Researcher: An exposed phenylalanine marks this site on the Ig-like V-type domain of Xenopus laevis matrix remodeling-associated protein 8. The binder is a nanobody, numbered sequentially rather than by an antibody scheme.

Target: PESVVVSVTNISTHVGDQGFLTCESYRMVWTQDNLMDRQRVVHWDLYNSQGVYRGERLLDMFSAGEQRIYKDYNQRRISVSESAFQDGNFSLVIKDVSMIDQGLYSCNLHHHYCHLDETVRVQLNIT

Starting nanobody: DVQLQASGGGSVQAGGSLRLSCVASQNIDSFLMMGWYRQVPGSQRERVALITINGIIYAGSVEGRFTISRDNAKNSIYLQMNNLKPEDSAVYYCRALGDSAYWGQGTQVTVSS

Here is the predicted structure of the unmutated complex.
Amino acid sequence: PESVVVSVTNISTHVGDQGFLTCESYRMVWTQDNLMDRQRVVHWDLYNSQGVYRGERLLDMFSAGEQRIYKDYNQRRISVSESAFQDGNFSLVIKDVSMIDQGLYSCNLHHHYCHLDETVRVQLNIT
Amino acid sequence: DVQLQASGGGSVQAGGSLRLSCVASQNIDSFLMMGWYRQVPGSQRERVALITINGIIYAGSVEGRFTISRDNAKNSIYLQMNNLKPEDSAVYYCRALGDSAYWGQGTQVTVSS
């Protein structure tokens, strides 16, 4: 079965340091290296710990190489490797973290035609 | 260009121990992550143990039995594997993530019952 596997990792980092939020999959459905298509996408979302809210979309990256970062203050601050769909590393790097970055992050790998999802969750604690 | 050299694999009876080593050709202080992955034929590589800038992560199937460690002076990471099971048989790969992603060549671990 191609069902989603969900795990939650807790990490901590100090204000001003760099966060490395691990999200990896080496399944061939995600990493077949000659595909320049738009069928696969990674989404990174943040769910803050205060109040009831919908998740905040931080970043999308399509297998064709297109990337969108949704907030201006993140444009030079967050990244996912440009080779993610070749090497299976979809991890999010956050530079210069602050208390606003604290929360539950969701990395969702989605395949348009197969309706496959794989989700990894990371709790980031800022100290 | 970073070279990663993995070693320490071998054959062992179930319940035994092995220690894997991975030596980098450069200083490892700047890497965001180094770690161990494993692969059996016909399957994808799976994460075993990682040292990241934010802590150590183990796969659930190895937690309590395997210990990853790091020696910056020797540009090396290690995987101490205790209480080995036949299910742990695989080719083990070292990986590093910095500016780019790097893989070492594998080292075979075979655990017989």

How do they meet?

Modeller: All structures and binding effects here are computed, not measured, and may be mistaken. That phenylalanine, Phe20, lies on a target strand, covered by side chains from all three CDR loops. Nearby, the binder's framework and CDR3 reach the target's Glu24, Tyr26 and Asp87.

Researcher: Taking mutations on the binder, each time from the best design so far, what does Ile53Phe+Leu97Ile do?

Modeller: Predicted affinity decreases sharply. Ile53 in CDR2 rests against the target's Gln18 and Phe20, and Leu97 in CDR3 against Phe20 and Asn89. Reshaping both may spoil the fit, but the variant has no reliable binding pose to inspect.

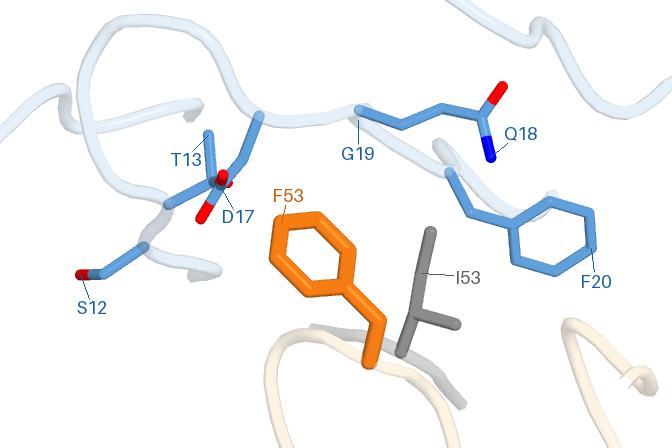
Ile53Phe overlaid on the earlier pose near Gln18 and Phe20, with old side chains gray, new ones orange and target residues blue. Only one of the repeated predictions is pictured each time, with dashes for its possible hydrogen bonds; the discussion ignores those that don't recur across predictions.

Researcher: And Leu50Tyr+Thr52Met?

Modeller: Predicted affinity falls far, and the placement becomes uncertain. In CDR2, Leu50 only grazes the target's Thr22 and Glu24, while Thr52 meets Phe20. Both replacements are larger, so crowding is plausible.

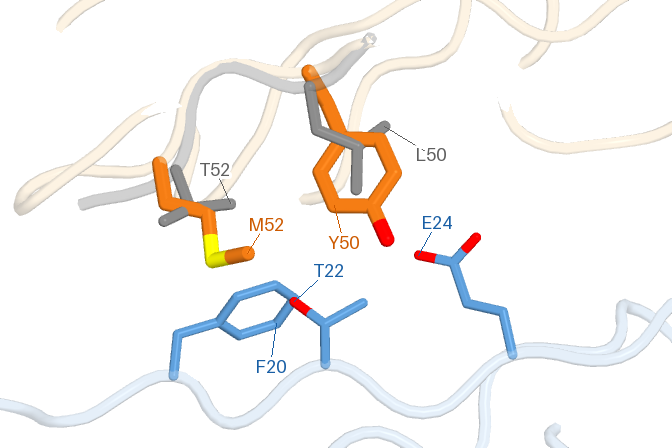
Leu50Tyr+Thr52Met overlaid on the earlier pose near Phe20, Thr22 and Glu24.

Researcher: What about Leu50Tyr+Asn54Phe?

Modeller: There is a large decrease in predicted affinity, with no dependable pose. Asn54 in CDR2 lies against the target's Ile11 and Gly19 and hydrogen-bonds to the backbone of Gln18 and Phe20. A phenyl ring cannot make those bonds, though Tyr50 may also be responsible.

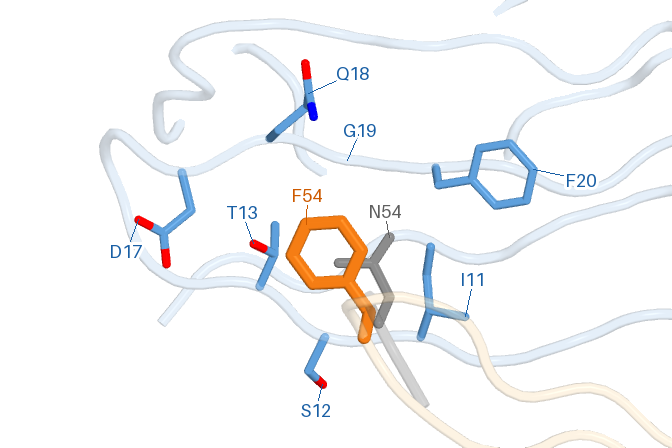
Asn54Phe overlaid on the earlier pose near Ile11, Gln18 and Phe20.

Researcher: How does Asp29Phe+Met33Tyr+Ile57Glu+Leu97Ile fare?

Modeller: Predicted affinity drops steeply. In CDR1, Asp29 has no lasting contact, but Met33 touches the target's Phe20, as Leu97 does. CDR2's Ile57 leans on Thr9. Added bulk or a charge in place of nonpolar packing could interfere, but no clear complex emerges to show which.

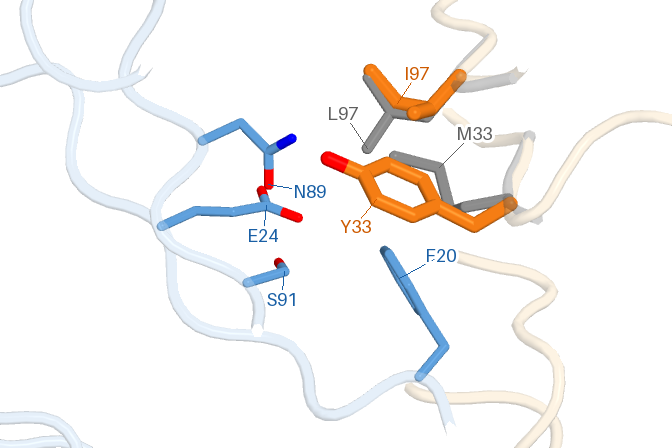
Met33Tyr+Leu97Ile overlaid on the earlier pose near Phe20 and Asn89.

Researcher: Met33Ile+Asn54Glu?

Modeller: The pose is unresolved and predicted affinity decreases greatly. Isoleucine brings a stiffer, branched side chain to the Phe20 contact. Glutamate is longer than Asn54 and lacks its hydrogen-bond donor, which may matter against the target's backbone.

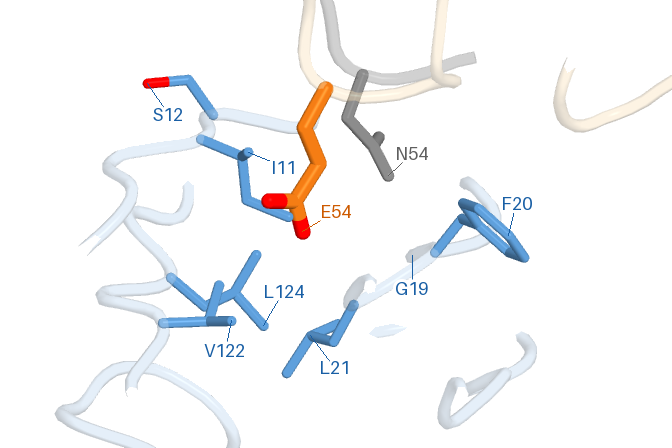
Asn54Glu overlaid on the earlier pose near Ile11, Gly19 and Phe20.

Researcher: What happens with Asn54Thr+Ile57Asn?

Modeller: Predicted affinity is much lower, without a convincing pose. Threonine is polar but may not span Asn54's backbone partners, while Asn57 offers less nonpolar surface to the target's Thr9.

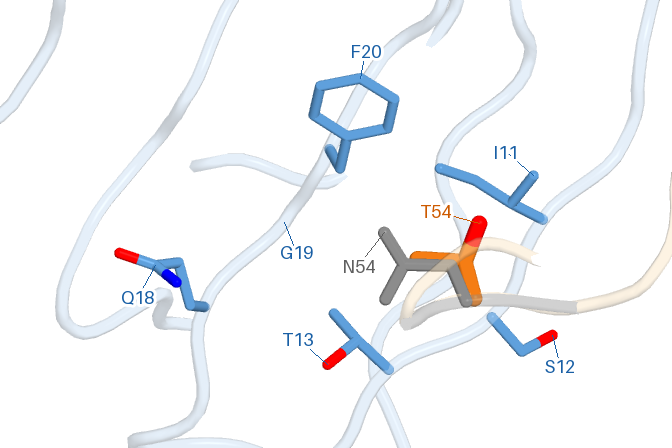
Asn54Thr overlaid on the earlier pose near Gln18, Gly19 and Phe20.

Researcher: And Leu32Phe+Ser100Arg?

Modeller: Predicted affinity increases greatly, making this the best design so far. In CDR1, Phe32 keeps leucine's contact with the target's Phe20 and also reaches Val93, plausibly covering more hydrophobic surface. In CDR3, Arg100 brushes Ser83 and Asp87, where serine made no steady contact. The binder's Ala101 settles against Asp87, while Ile57 leaves Thr9. Either mutation could drive the gain.

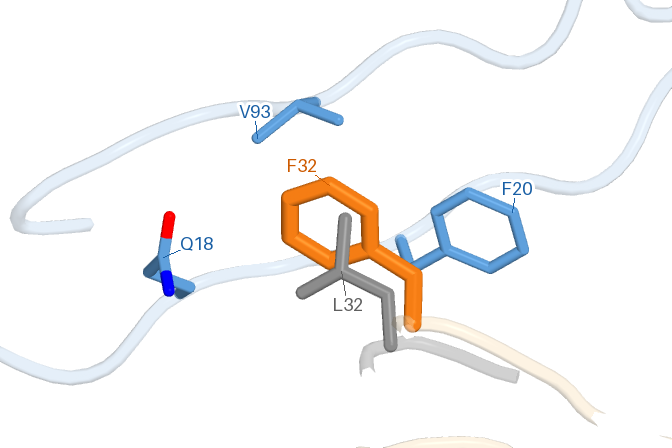
Leu32Phe beside the target's Phe20 and Val93.

Researcher: From there, Phe32Tyr+Met33Leu+Asp99Thr+Arg100Tyr?

Modeller: Predicted affinity increases, and all four carry forward. Tyr32 still covers the target's Phe20 and Val93, and Leu33 keeps methionine's Phe20 contact. In CDR3, Thr99 only skims Ser81, giving up Asp99's backbone hydrogen bond, and Tyr100 shifts from Asp87 toward Glu82 while still brushing Ser83. Ile57 regains Thr9. These small changes don't clearly explain the gain.

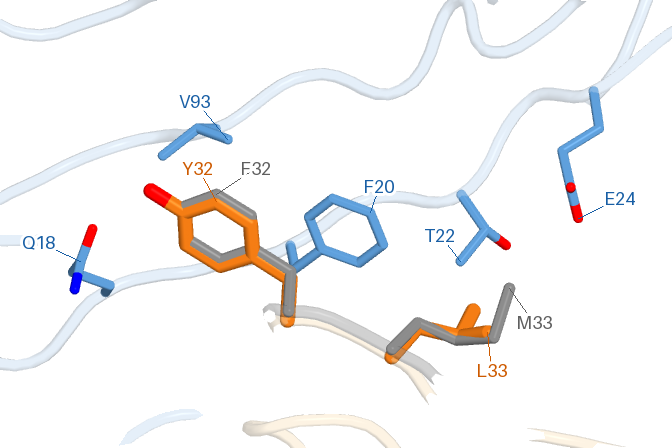
Phe32Tyr+Met33Leu beside the target's Phe20 and Val93.

Researcher: What does Ile53Asp+Asn54Ser+Arg95Leu+Thr99Leu give?

Modeller: A steep fall in predicted affinity, and no trustworthy pose. In the best design so far, CDR3's Arg95 forms a salt bridge with the target's Glu24, packs against Tyr26 and hydrogen-bonds to Asp87's backbone. Leucine cannot supply the polar links. Asp53 puts charge beside Phe20, and Ser54 shortens a side chain that now also bonds to Thr13. Position 99 has little contact to lose.

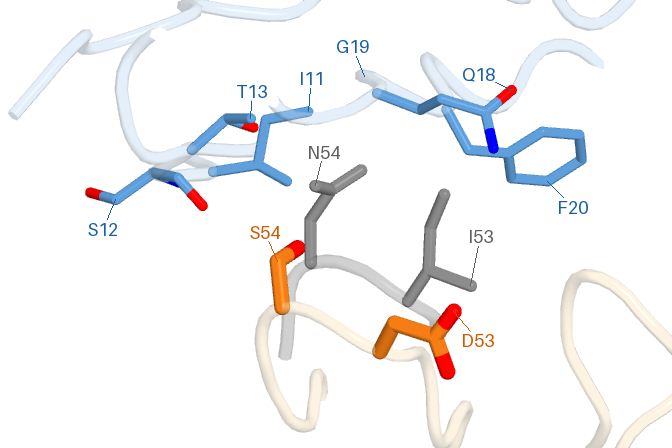
Ile53Asp+Asn54Ser overlaid on the earlier pose near Thr13, Gln18 and Phe20.

Researcher: How about Asn54Gln+Ala101Ser?

Modeller: Predicted affinity decreases sharply, leaving the arrangement uncertain. Glutamine keeps the amide, but its extra carbon may misalign the hydrogen bonds. Serine also adds a hydroxyl where Ala101 meets the target's Asp87, so the cause is ambiguous.

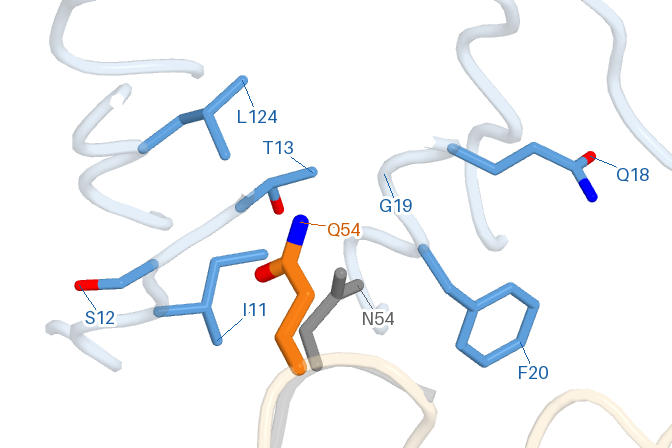
Asn54Gln overlaid on the earlier pose near Thr13, Gln18 and Phe20.

Researcher: Ile53Phe+Asn54Asp+Arg95Leu+Tyr100His?

Modeller: Predicted affinity plunges, with no settled pose. Aspartate matches Asn54's shape but lacks its donor, Leu95 cannot pair with the target's Glu24, and Phe53 adds bulk beside Phe20. His100 alters only a glancing contact, so seems a less likely cause.

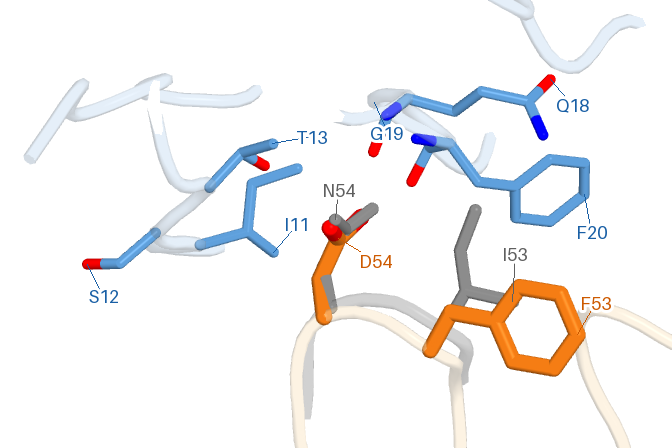
Ile53Phe+Asn54Asp overlaid on the earlier pose near Thr13, Gln18 and Phe20.

Researcher: And Tyr32Pro+Ile57Leu?

Modeller: The decrease in predicted affinity is large, and the nanobody cannot be placed reliably. Proline removes the aromatic ring covering the target's Phe20 and Val93 and may distort CDR1. Leu57 also reshapes the Thr9 contact.

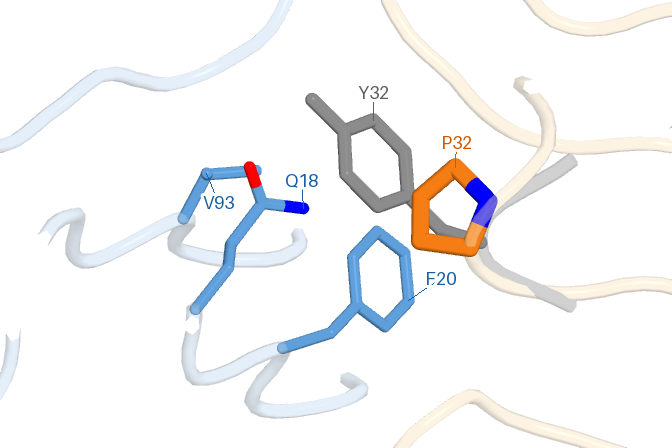
Tyr32Pro beside the target's Phe20 and Val93.

Researcher: What comes of Tyr32Leu+Thr99Lys+Tyr100Ser+Ala101Gly?

Modeller: Predicted affinity decreases greatly. Leu32 touches the target's Phe20 but misses Val93, and none of the new CDR3 residues holds a contact. Arg95 loses its Glu24 and Asp87 bonds and Leu97 leaves Phe20, suggesting a loosened loop. New hydrogen bonds from framework Gln44 to the backbone of Tyr26 and Arg27 apparently don't compensate.

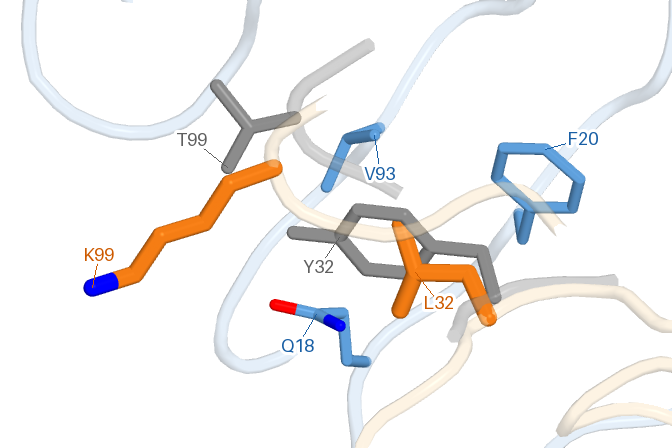
Tyr32Leu+Thr99Lys, with the target's Phe20 and Val93.

Researcher: Asn54Leu+Arg95Ser?

Modeller: Predicted affinity ends up far lower, with no credible pose. Leucine cannot reproduce Asn54's side-chain hydrogen bonds, and short, neutral serine cannot form Arg95's salt bridge to the target's Glu24. Either loss might suffice.

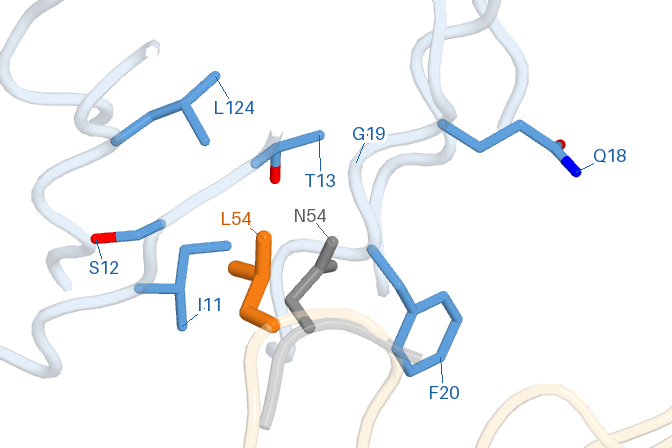
Asn54Leu overlaid on the earlier pose near Thr13, Gln18 and Phe20.

Researcher: What about Asp29Ser+Leu97Ile?

Modeller: Predicted affinity increases, so this becomes the best design so far. Ser29, like aspartate, stays clear of the target, and Ile97 meets Phe20 and Asn89 as leucine does, so the contacts leave the gain unexplained. Ile97 also appears in earlier losing variants, which suggests their other mutations mattered or that its effect depends on context.

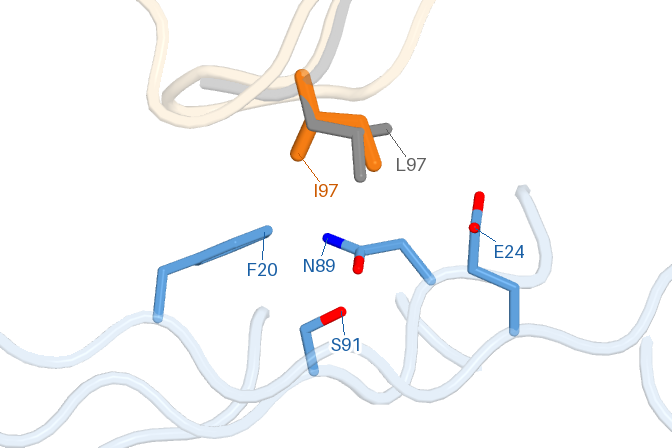
Leu97Ile beside the target's Phe20 and Asn89.

Researcher: And Tyr32Leu+Ile97Leu?

Modeller: Predicted affinity decreases steeply. Leu97 keeps the same partners and Arg95 picks up packing against the target's Tyr26, but Leu32 again falls short of Val93. That supports an aromatic ring at 32, without isolating its effect.

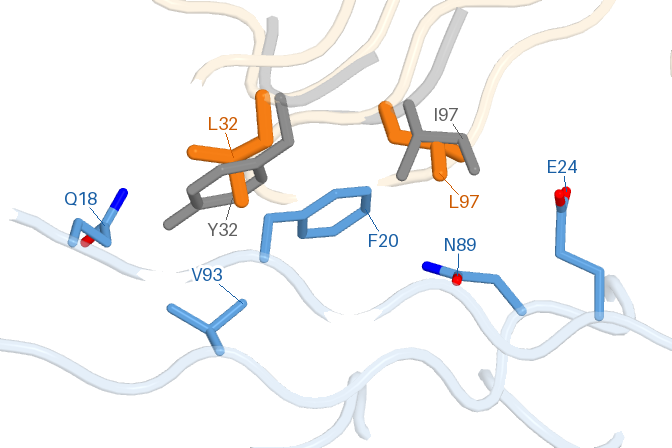
Tyr32Leu+Ile97Leu beside the target's Phe20, Asn89 and Val93.

Researcher: How does Ile53Leu+Arg95Lys do?

Modeller: Predicted affinity drops heavily, and the pose is in doubt. Lysine retains the charge but lacks arginine's broad guanidinium group, which may be needed to link the target's Glu24 and Asp87. Leu53's different branching could also disturb packing against Gln18 and Phe20.

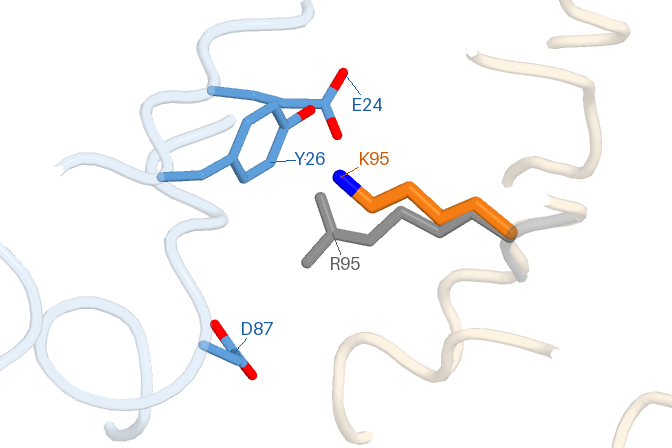
Arg95Lys overlaid on the earlier pose near Glu24, Tyr26 and Asp87.

Researcher: Thr99Tyr+Ala101Thr?

Modeller: Predicted affinity decreases. Tyr99 loses the light touch on the target's Ser81. Thr101 still packs against Asp87 and hydrogen-bonds to it, but Ala101's backbone bond is replaced and Arg95 loses its own bond to Asp87. The larger side chains may displace CDR3.

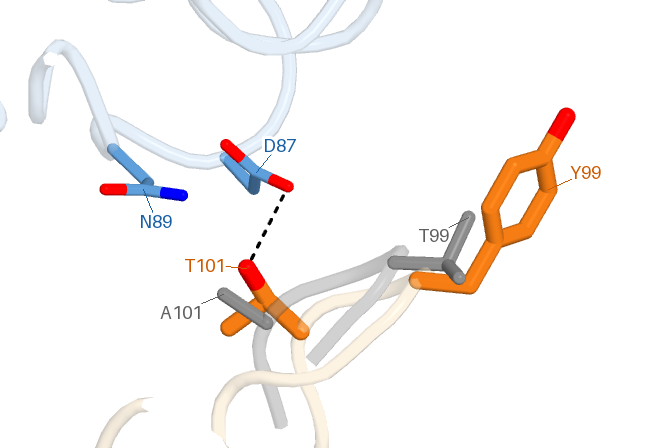
Thr99Tyr+Ala101Thr, with the target's Asp87 and Asn89.

Researcher: Which design comes out best overall?

Modeller: The one carrying Asp29Ser+Leu32Tyr+Met33Leu+Leu97Ile+Asp99Thr+Ser100Tyr relative to the start. Its predicted affinity is far higher, and its modelled interface is confident.

Final nanobody: DVQLQASGGGSVQAGGSLRLSCVASQNISSFYLMGWYRQVPGSQRERVALITINGIIYAGSVEGRFTISRDNAKNSIYLQMNNLKPEDSAVYYCRAIGTYAYWGQGTQVTVSS

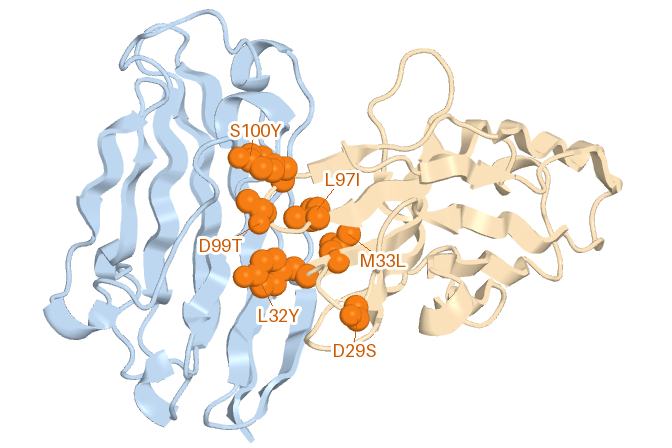
The whole final complex, with the target pale blue, the binder pale orange and side chains that differ from the start as orange spheres.

Researcher: So what does this target want from a binder?

Modeller: The predictions favor hydrophobic cover for its Phe20: an aromatic ring at binder position 32 that also reaches Val93, with aliphatic side chains at 33, 53 and 97. They favor Asn54 for hydrogen bonds to Thr13 and the strand backbone, Arg95 to link Glu24 and Asp87, and a small alanine at 101. The framework contributes too, with Tyr37 bonding to Glu24, Arg47 to Thr9 and Thr22, and Arg45 and Trp103 packing against Tyr26.

Positions 29, 99 and 100 have some room for change. The predictions argue against losing the ring at 32, enlarging CDR2 side chains, or replacing Ile53, Asn54 or Arg95, even conservatively. Since mutations always come in combination here, each preference remains an inference.